The target is a phosphotyrosine protein phosphatase I domain-containing protein from Chloroflexota. The site spans several of its loops and an adjoining helical surface, and the binder is a nanobody, numbered sequentially along its chain. All structures and binding changes here are computed, and none has been checked by measurement.

Target: MPEILVVCTANICRSPVVEALLKIKLQENGRSHWTVHSAGTWATVSRGPSRYSLKLMQEQGIDIRDHRAKMVDENAVARADLVLGMETGHVEALQAEFPEHAHKIHLLSELVGRHYSIQDPYGKDEDEYRQMVREVISILDNGLGQLIAWVEGAA

Starting nanobody: QVQLQESGGGLVQAGGSLRLSCAASGTTISTLNMGWYRQAPGKEREFVAAINSRHFTKYADSVKGRFTISRDNAKNTVYLQMNSLKPEDTAVYYCAVLNVQYGRFDNVDYWGQGTQVTVSS

Each variant mutates the template, meaning the best design so far, beginning with the starting nanobody.

## Variant 1

Problem: Is R54L+V100I likely to harm binding?

Solution: Yes, likely very harmful. In the template, CDR2's Arg54 rests against target Met71, and CDR3's Val100 against target Trp42. The variant cannot be placed reliably, so neither mutation can be singled out.

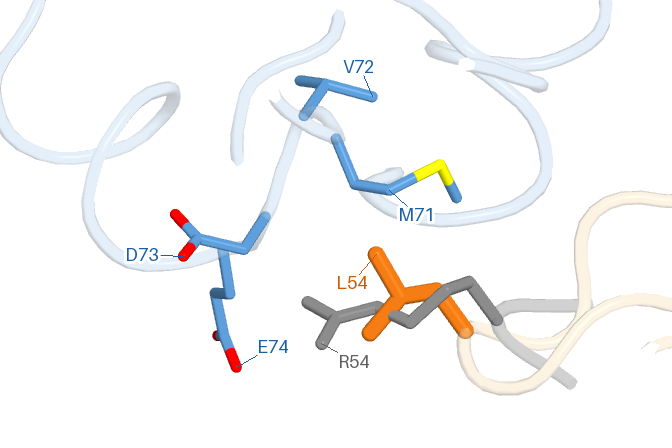
R54L near target Met71 and Val72, with the old side chain gray, the new one orange and target residues blue. Each close-up shows one of several predicted models, with close polar atoms joined by dashes; the discussion ignores those that don't recur across predictions.

## Variant 2

Problem: What is the predicted binding outcome of R54G+T57S?

Solution: A large reduction. Binder Gly54 gives up target Met71 and only brushes Val72, while Ser57 stays peripheral. Losing the long side chain at 54 may outweigh new contacts elsewhere, including binder Tyr102's hydrogen bond to target Arg47.

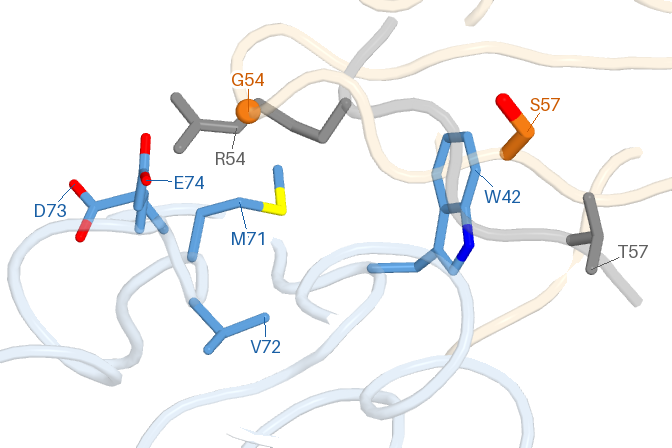
R54G+T57S near target Trp42, Met71 and Val72.

## Variant 3

Problem: Is binding lost with N33F+A50I+I51K+Y102E?

Solution: Yes, predicted binding declines steeply, and no dependable pose emerges. Binder Asn33 (CDR1) and Ala50 lie against target Trp42, so larger replacements may crowd it. The variant also removes the Tyr102 ring that covers target Ile12, Arg47 and Tyr122.

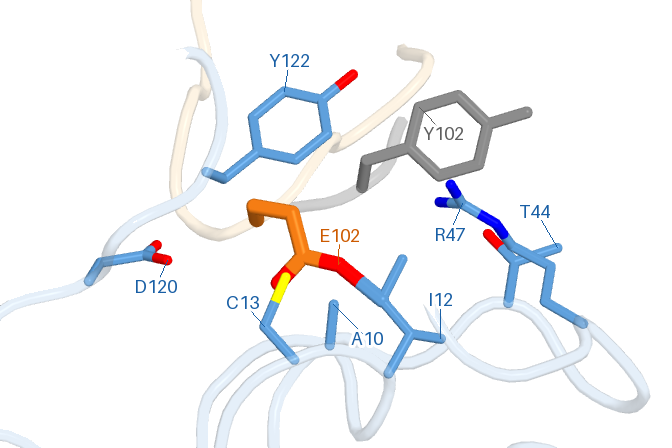
Y102E near target Ile12, Arg47 and Tyr122.

## Variant 4

Problem: Identify the impact of N33K+N52I+R54L+Q101E on binding strength.

Solution: Predicted strength falls sharply, with the pose uncertain. Binder Asn52 packs against target Trp42 and hydrogen-bonds to the Thr41 backbone. Isoleucine's side chain cannot make that bond, one possible cause among several.

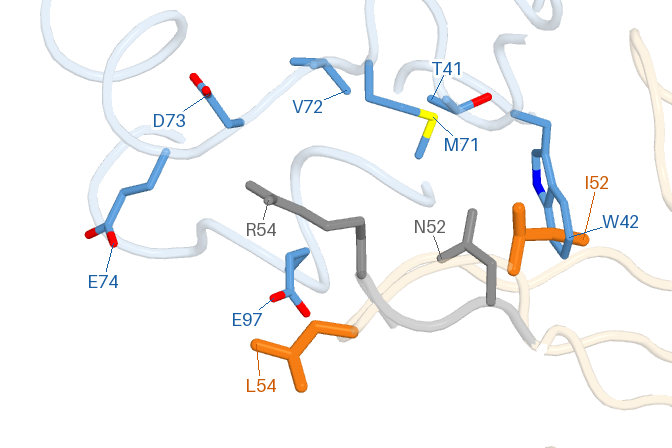
R54L and N52I overlaid on the template's pose, near target Thr41, Trp42 and Met71.

## Variant 5

Problem: Gain, loss or no change from F56S+V100P+R104W?

Solution: A large predicted loss, without a trustworthy pose. Binder Phe56 fills a largely hydrophobic pocket lined by target Thr41, Val72, Ala93, Leu94, Glu97 and Phe98. Serine would leave it mostly empty, though the CDR3 mutations may also hurt.

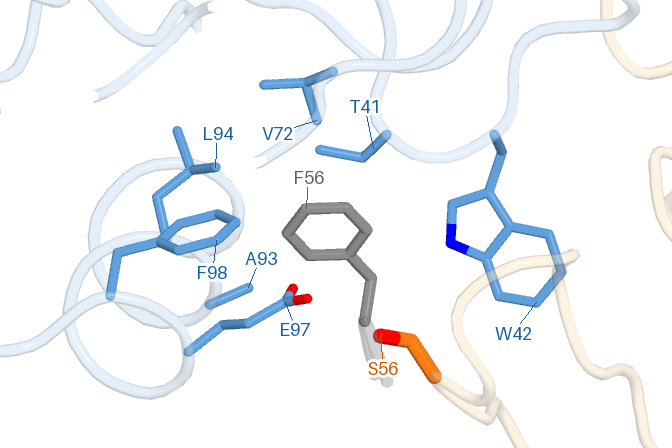
F56S near target Val72, Leu94 and Phe98.

## Variant 6

Problem: Is N33E+H55N likely to harm binding?

Solution: No, it is likely beneficial, and this becomes the template. Binder Glu33 lies against target Trp42 as Asn33 does, and Asn55 grazes target Glu97 as His55 does. These similar contacts leave the gain unexplained.

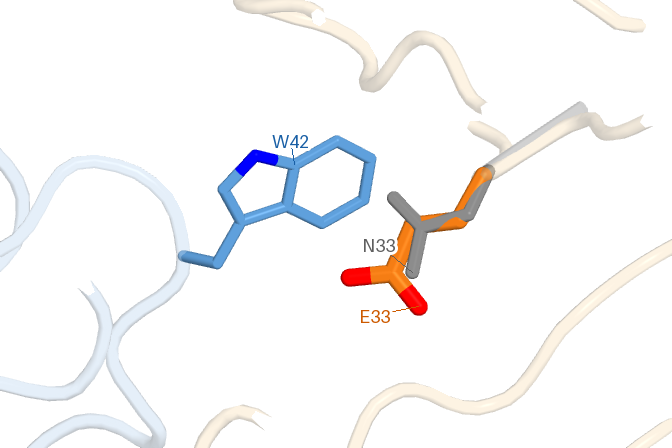
N33E beside target Trp42.

## Variant 7

Problem: What is the predicted binding outcome of E33D+F56Y?

Solution: A reduction. Binder Asp33 gains a hydrogen bond to target Trp42, and Tyr56 gains one to Glu97, but the ring loses Val72 and Phe98. Hydrophobic packing may matter more here than added polar bonds.

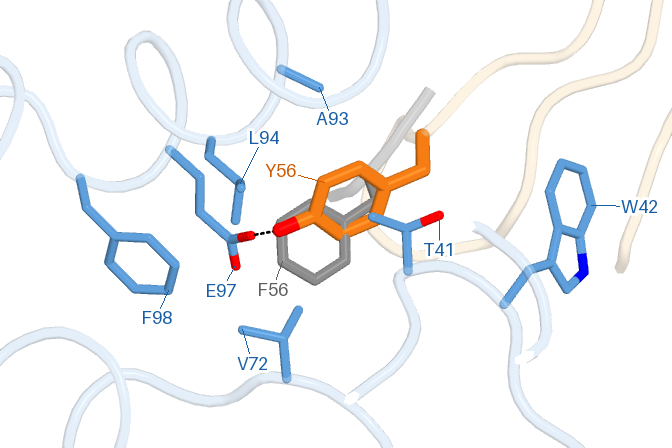
F56Y near target Val72, Glu97 and Phe98.

## Variant 8

Problem: Is binding lost with S30R+I51L+R54K+F56M?

Solution: No, a gain is predicted, and all these mutations carry forward. Binder Met56 keeps phenylalanine's pocket contacts, and Lys54 retains target Met71 while dropping a hydrogen bond to the Val72 backbone. Arg30 and Leu51 make little or no contact. Binder Asn55 now hydrogen-bonds to target Glu97, which may contribute.

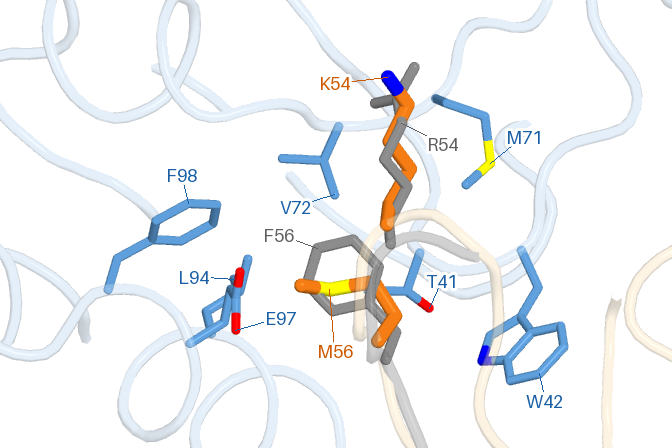
F56M and R54K near target Met71, Val72, Glu97 and Phe98.

## Variant 9

Problem: Identify the impact of N52S+N55T+K58R+G103S on binding strength.

Solution: Predicted strength decreases greatly, and the placement is unreliable. Shorter side chains at 52 and 55 may miss the hydrogen bonds to target Thr41 and Glu97. Binder Lys58, which borders target Trp42, changes too, so the cause stays open.

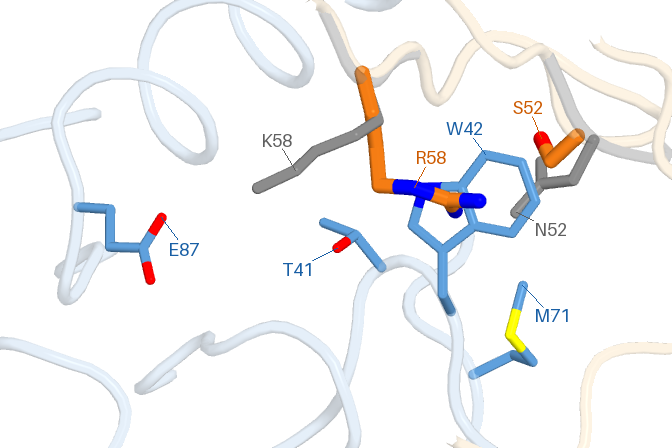
N52S and K58R overlaid on the template's pose, near target Thr41, Trp42 and Glu87.

## Variant 10

Problem: Gain, loss or no change from L51I+M56L?

Solution: A large predicted loss. Binder Leu56 keeps target Thr41 and Glu97 but loses Val72, Leu94 and Phe98, and Asn55's hydrogen bond disappears. Branched leucine may fit less deeply than methionine, although Ile51 could share the blame.

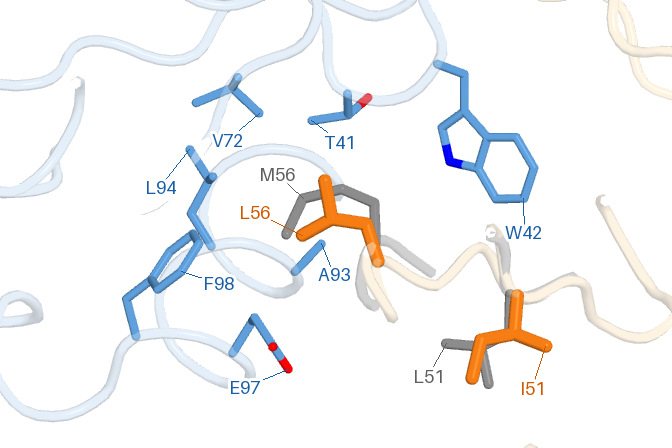
M56L+L51I near target Val72, Leu94 and Phe98.

## Variant 11

Problem: Is N55S+M56K+Y102T likely to harm binding?

Solution: Yes, likely very harmful, with no convincing pose. Binder Lys56 would bring a charge into the hydrophobic pocket, while Ser55 and Thr102 may be too short to reach target Glu97 and Arg47, respectively.

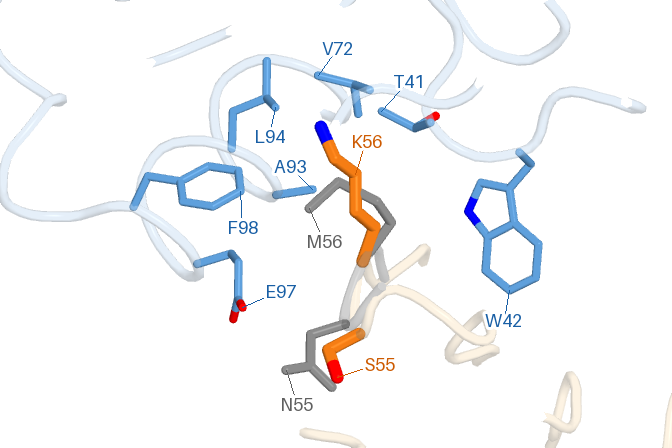
M56K and N55S overlaid on the template's pose, near target Leu94, Glu97 and Phe98.

## Variant 12

Problem: What is the predicted binding outcome of E33N+L51I+M56F+V108A?

Solution: A large reduction. Binder Phe56 fills the pocket and Asn33 still meets target Trp42, yet the hydrogen bonds from binder Asn55 to Glu97 and Tyr102 to Arg47 vanish. Ala108 makes no steady contact. As in variant 10, L51I accompanies the loss of Asn55's bond, suggesting an indirect effect on CDR2.

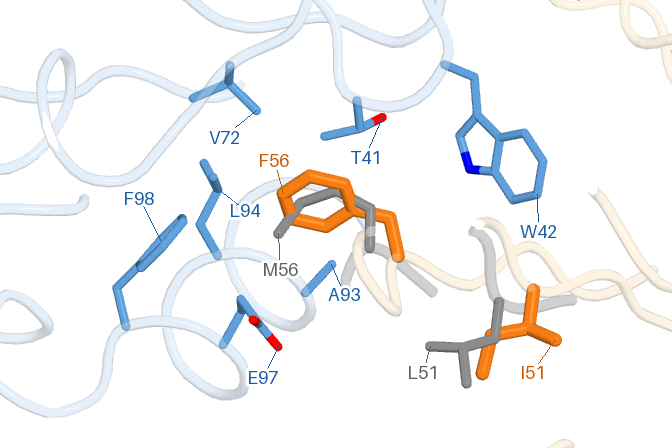
M56F and L51I near target Trp42, Glu97 and Phe98.

## Variant 13

Problem: Is binding lost with N52H+G103E?

Solution: Yes, modelled binding declines heavily, and the pose is unresolved. Histidine may not reproduce binder Asn52's bond to target Thr41. Gly103 skims target Thr9 and Ala10, where glutamate may lack room or be repelled by the target's Glu87 and Asp120.

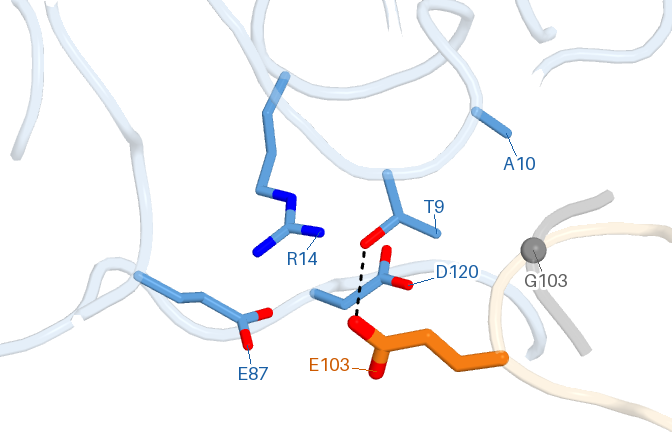
G103E near target Thr9, Ala10, Glu87 and Asp120.

## Variant 14

Problem: Identify the impact of L51N+N52Y+F105Y on binding strength.

Solution: Predicted strength drops substantially, without a reliable placement. All these binder positions neighbor target Trp42. Tyrosine may be too bulky at 52, but the added polarity at 51 and 105 could also matter.

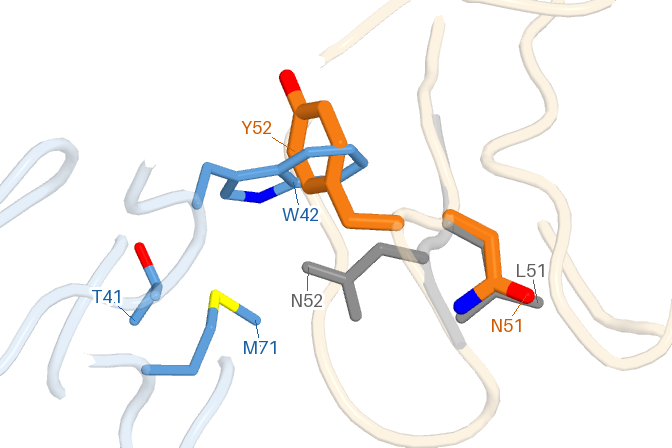
N52Y and L51N overlaid on the template's pose, near target Thr41 and Trp42.

## Variant 15

Problem: Gain, loss or no change from L32K+Y102N+R104Q?

Solution: A predicted gain, making this the template. Binder Asn102 keeps target Ile12 and the Arg47 hydrogen bond, and adds a bond to Tyr122. Gln104 stays against Tyr122 and newly bonds to target Asp120. Neutral amides, which both donate and accept hydrogen bonds, seem suited to this patch. Lys32 has no steady contact, and Met56 loses target Leu94.

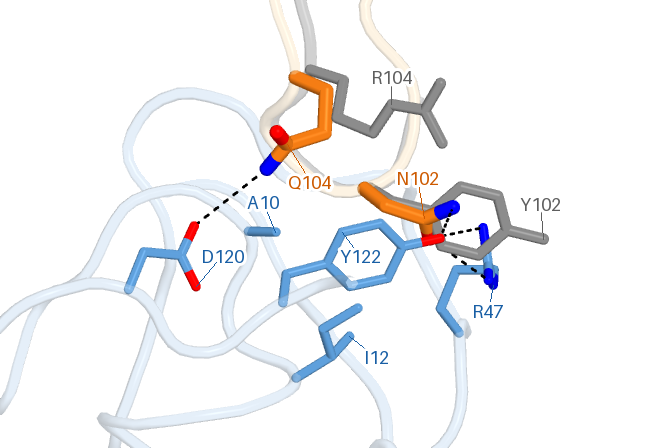
Y102N and R104Q near target Arg47, Asp120 and Tyr122.

## Variant 16

Problem: Is A50I+G103T likely to harm binding?

Solution: Yes, likely very harmful, with an uncertain pose. Both mutations put branched side chains at small binder positions, so crowding is plausible: at 50 against target Trp42, or at 103 against Thr9 and Ala10.

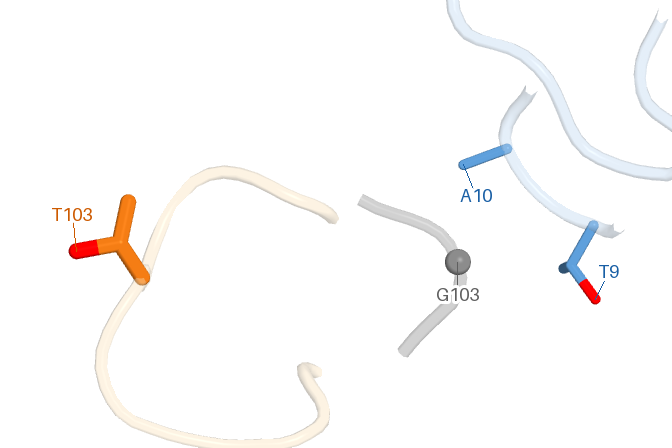
G103T overlaid on the template's pose, near target Thr9 and Ala10.

## Variant 17

Problem: What is the predicted binding outcome of T57F+N102Y?

Solution: No meaningful shift, so the template stays. Binder Phe57 adds packing against target Glu92, Ala93 and Ala96. However, Tyr102 lacks asparagine's hydrogen bonds to target Arg47 and Tyr122, and binder Met56 loses Phe98. These changes may cancel.

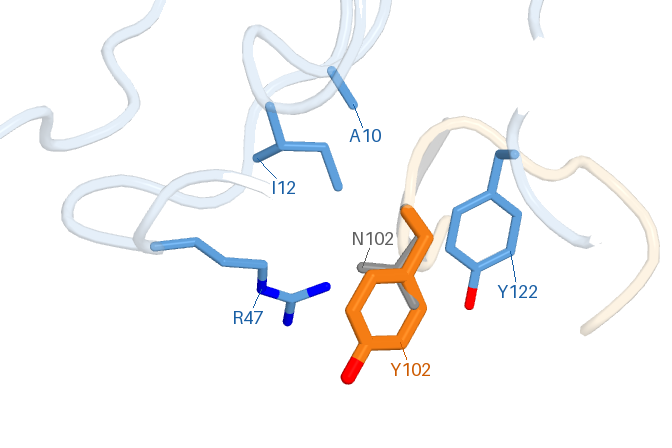
N102Y near target Ile12, Arg47 and Tyr122.

## Variant 18

Problem: Is binding lost with L51K+N52D+M56D?

Solution: Yes, predicted binding declines sharply, and no credible pose is found. Binder Asp52 lacks an amide to donate to target Thr41's backbone, while Asp56 would put negative charge in the pocket beside target Glu97. Lys51 adds a further charge to CDR2.

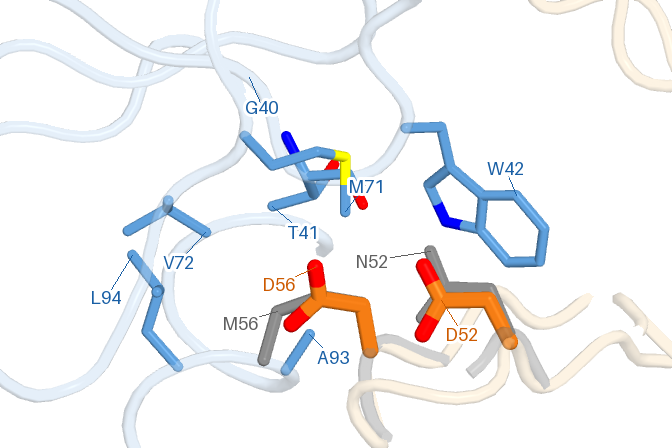
M56D and N52D overlaid on the template's pose, near target Thr41, Trp42 and Val72.

## What the target wants

The best design is variant 15, which includes the mutations of variants 6 and 8. It is predicted to bind far better than the starting nanobody, with a confidently modelled interface.

Final nanobody: QVQLQESGGGLVQAGGSLRLSCAASGTTIRTKEMGWYRQAPGKEREFVAALNSKNMTKYADSVKGRFTISRDNAKNTVYLQMNSLKPEDTAVYYCAVLNVQNGQFDNVDYWGQGTQVTVSS

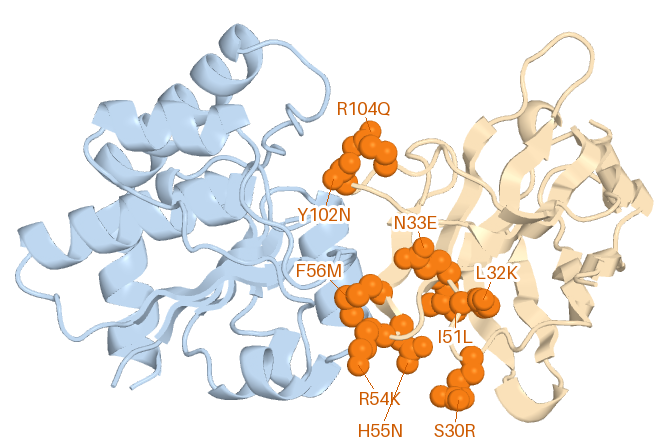
The final complex, with the target pale blue, the binder pale orange and side chains that differ from the start as orange spheres.

The predictions favor surrounding target Trp42 with binder Glu33, Ala50, Asn52, Lys58, Val100 and Phe105. Asn52 also bonds to the target's Thr41 backbone, and Lys58 forms a salt bridge with target Glu87.

In CDR2, they favor a long, basic residue at 54 against target Met71, asparagine at 55 for target Glu97, and a hydrophobic residue at 56 that reaches target Val72 and Phe98. Methionine, paired with Leu51, fares best there, though phenylalanine also fits. In CDR3, they favor amides at 102 and 104 facing target Arg47, Asp120 and Tyr122, with tyrosine a possible alternative at 102.

They disfavor replacing Asn52, enlarging Ala50 or Gly103, and placing leucine or polar or charged side chains at 56. Because every variant combines mutations, these preferences are inferred from combinations, and no single mutation's effect is established.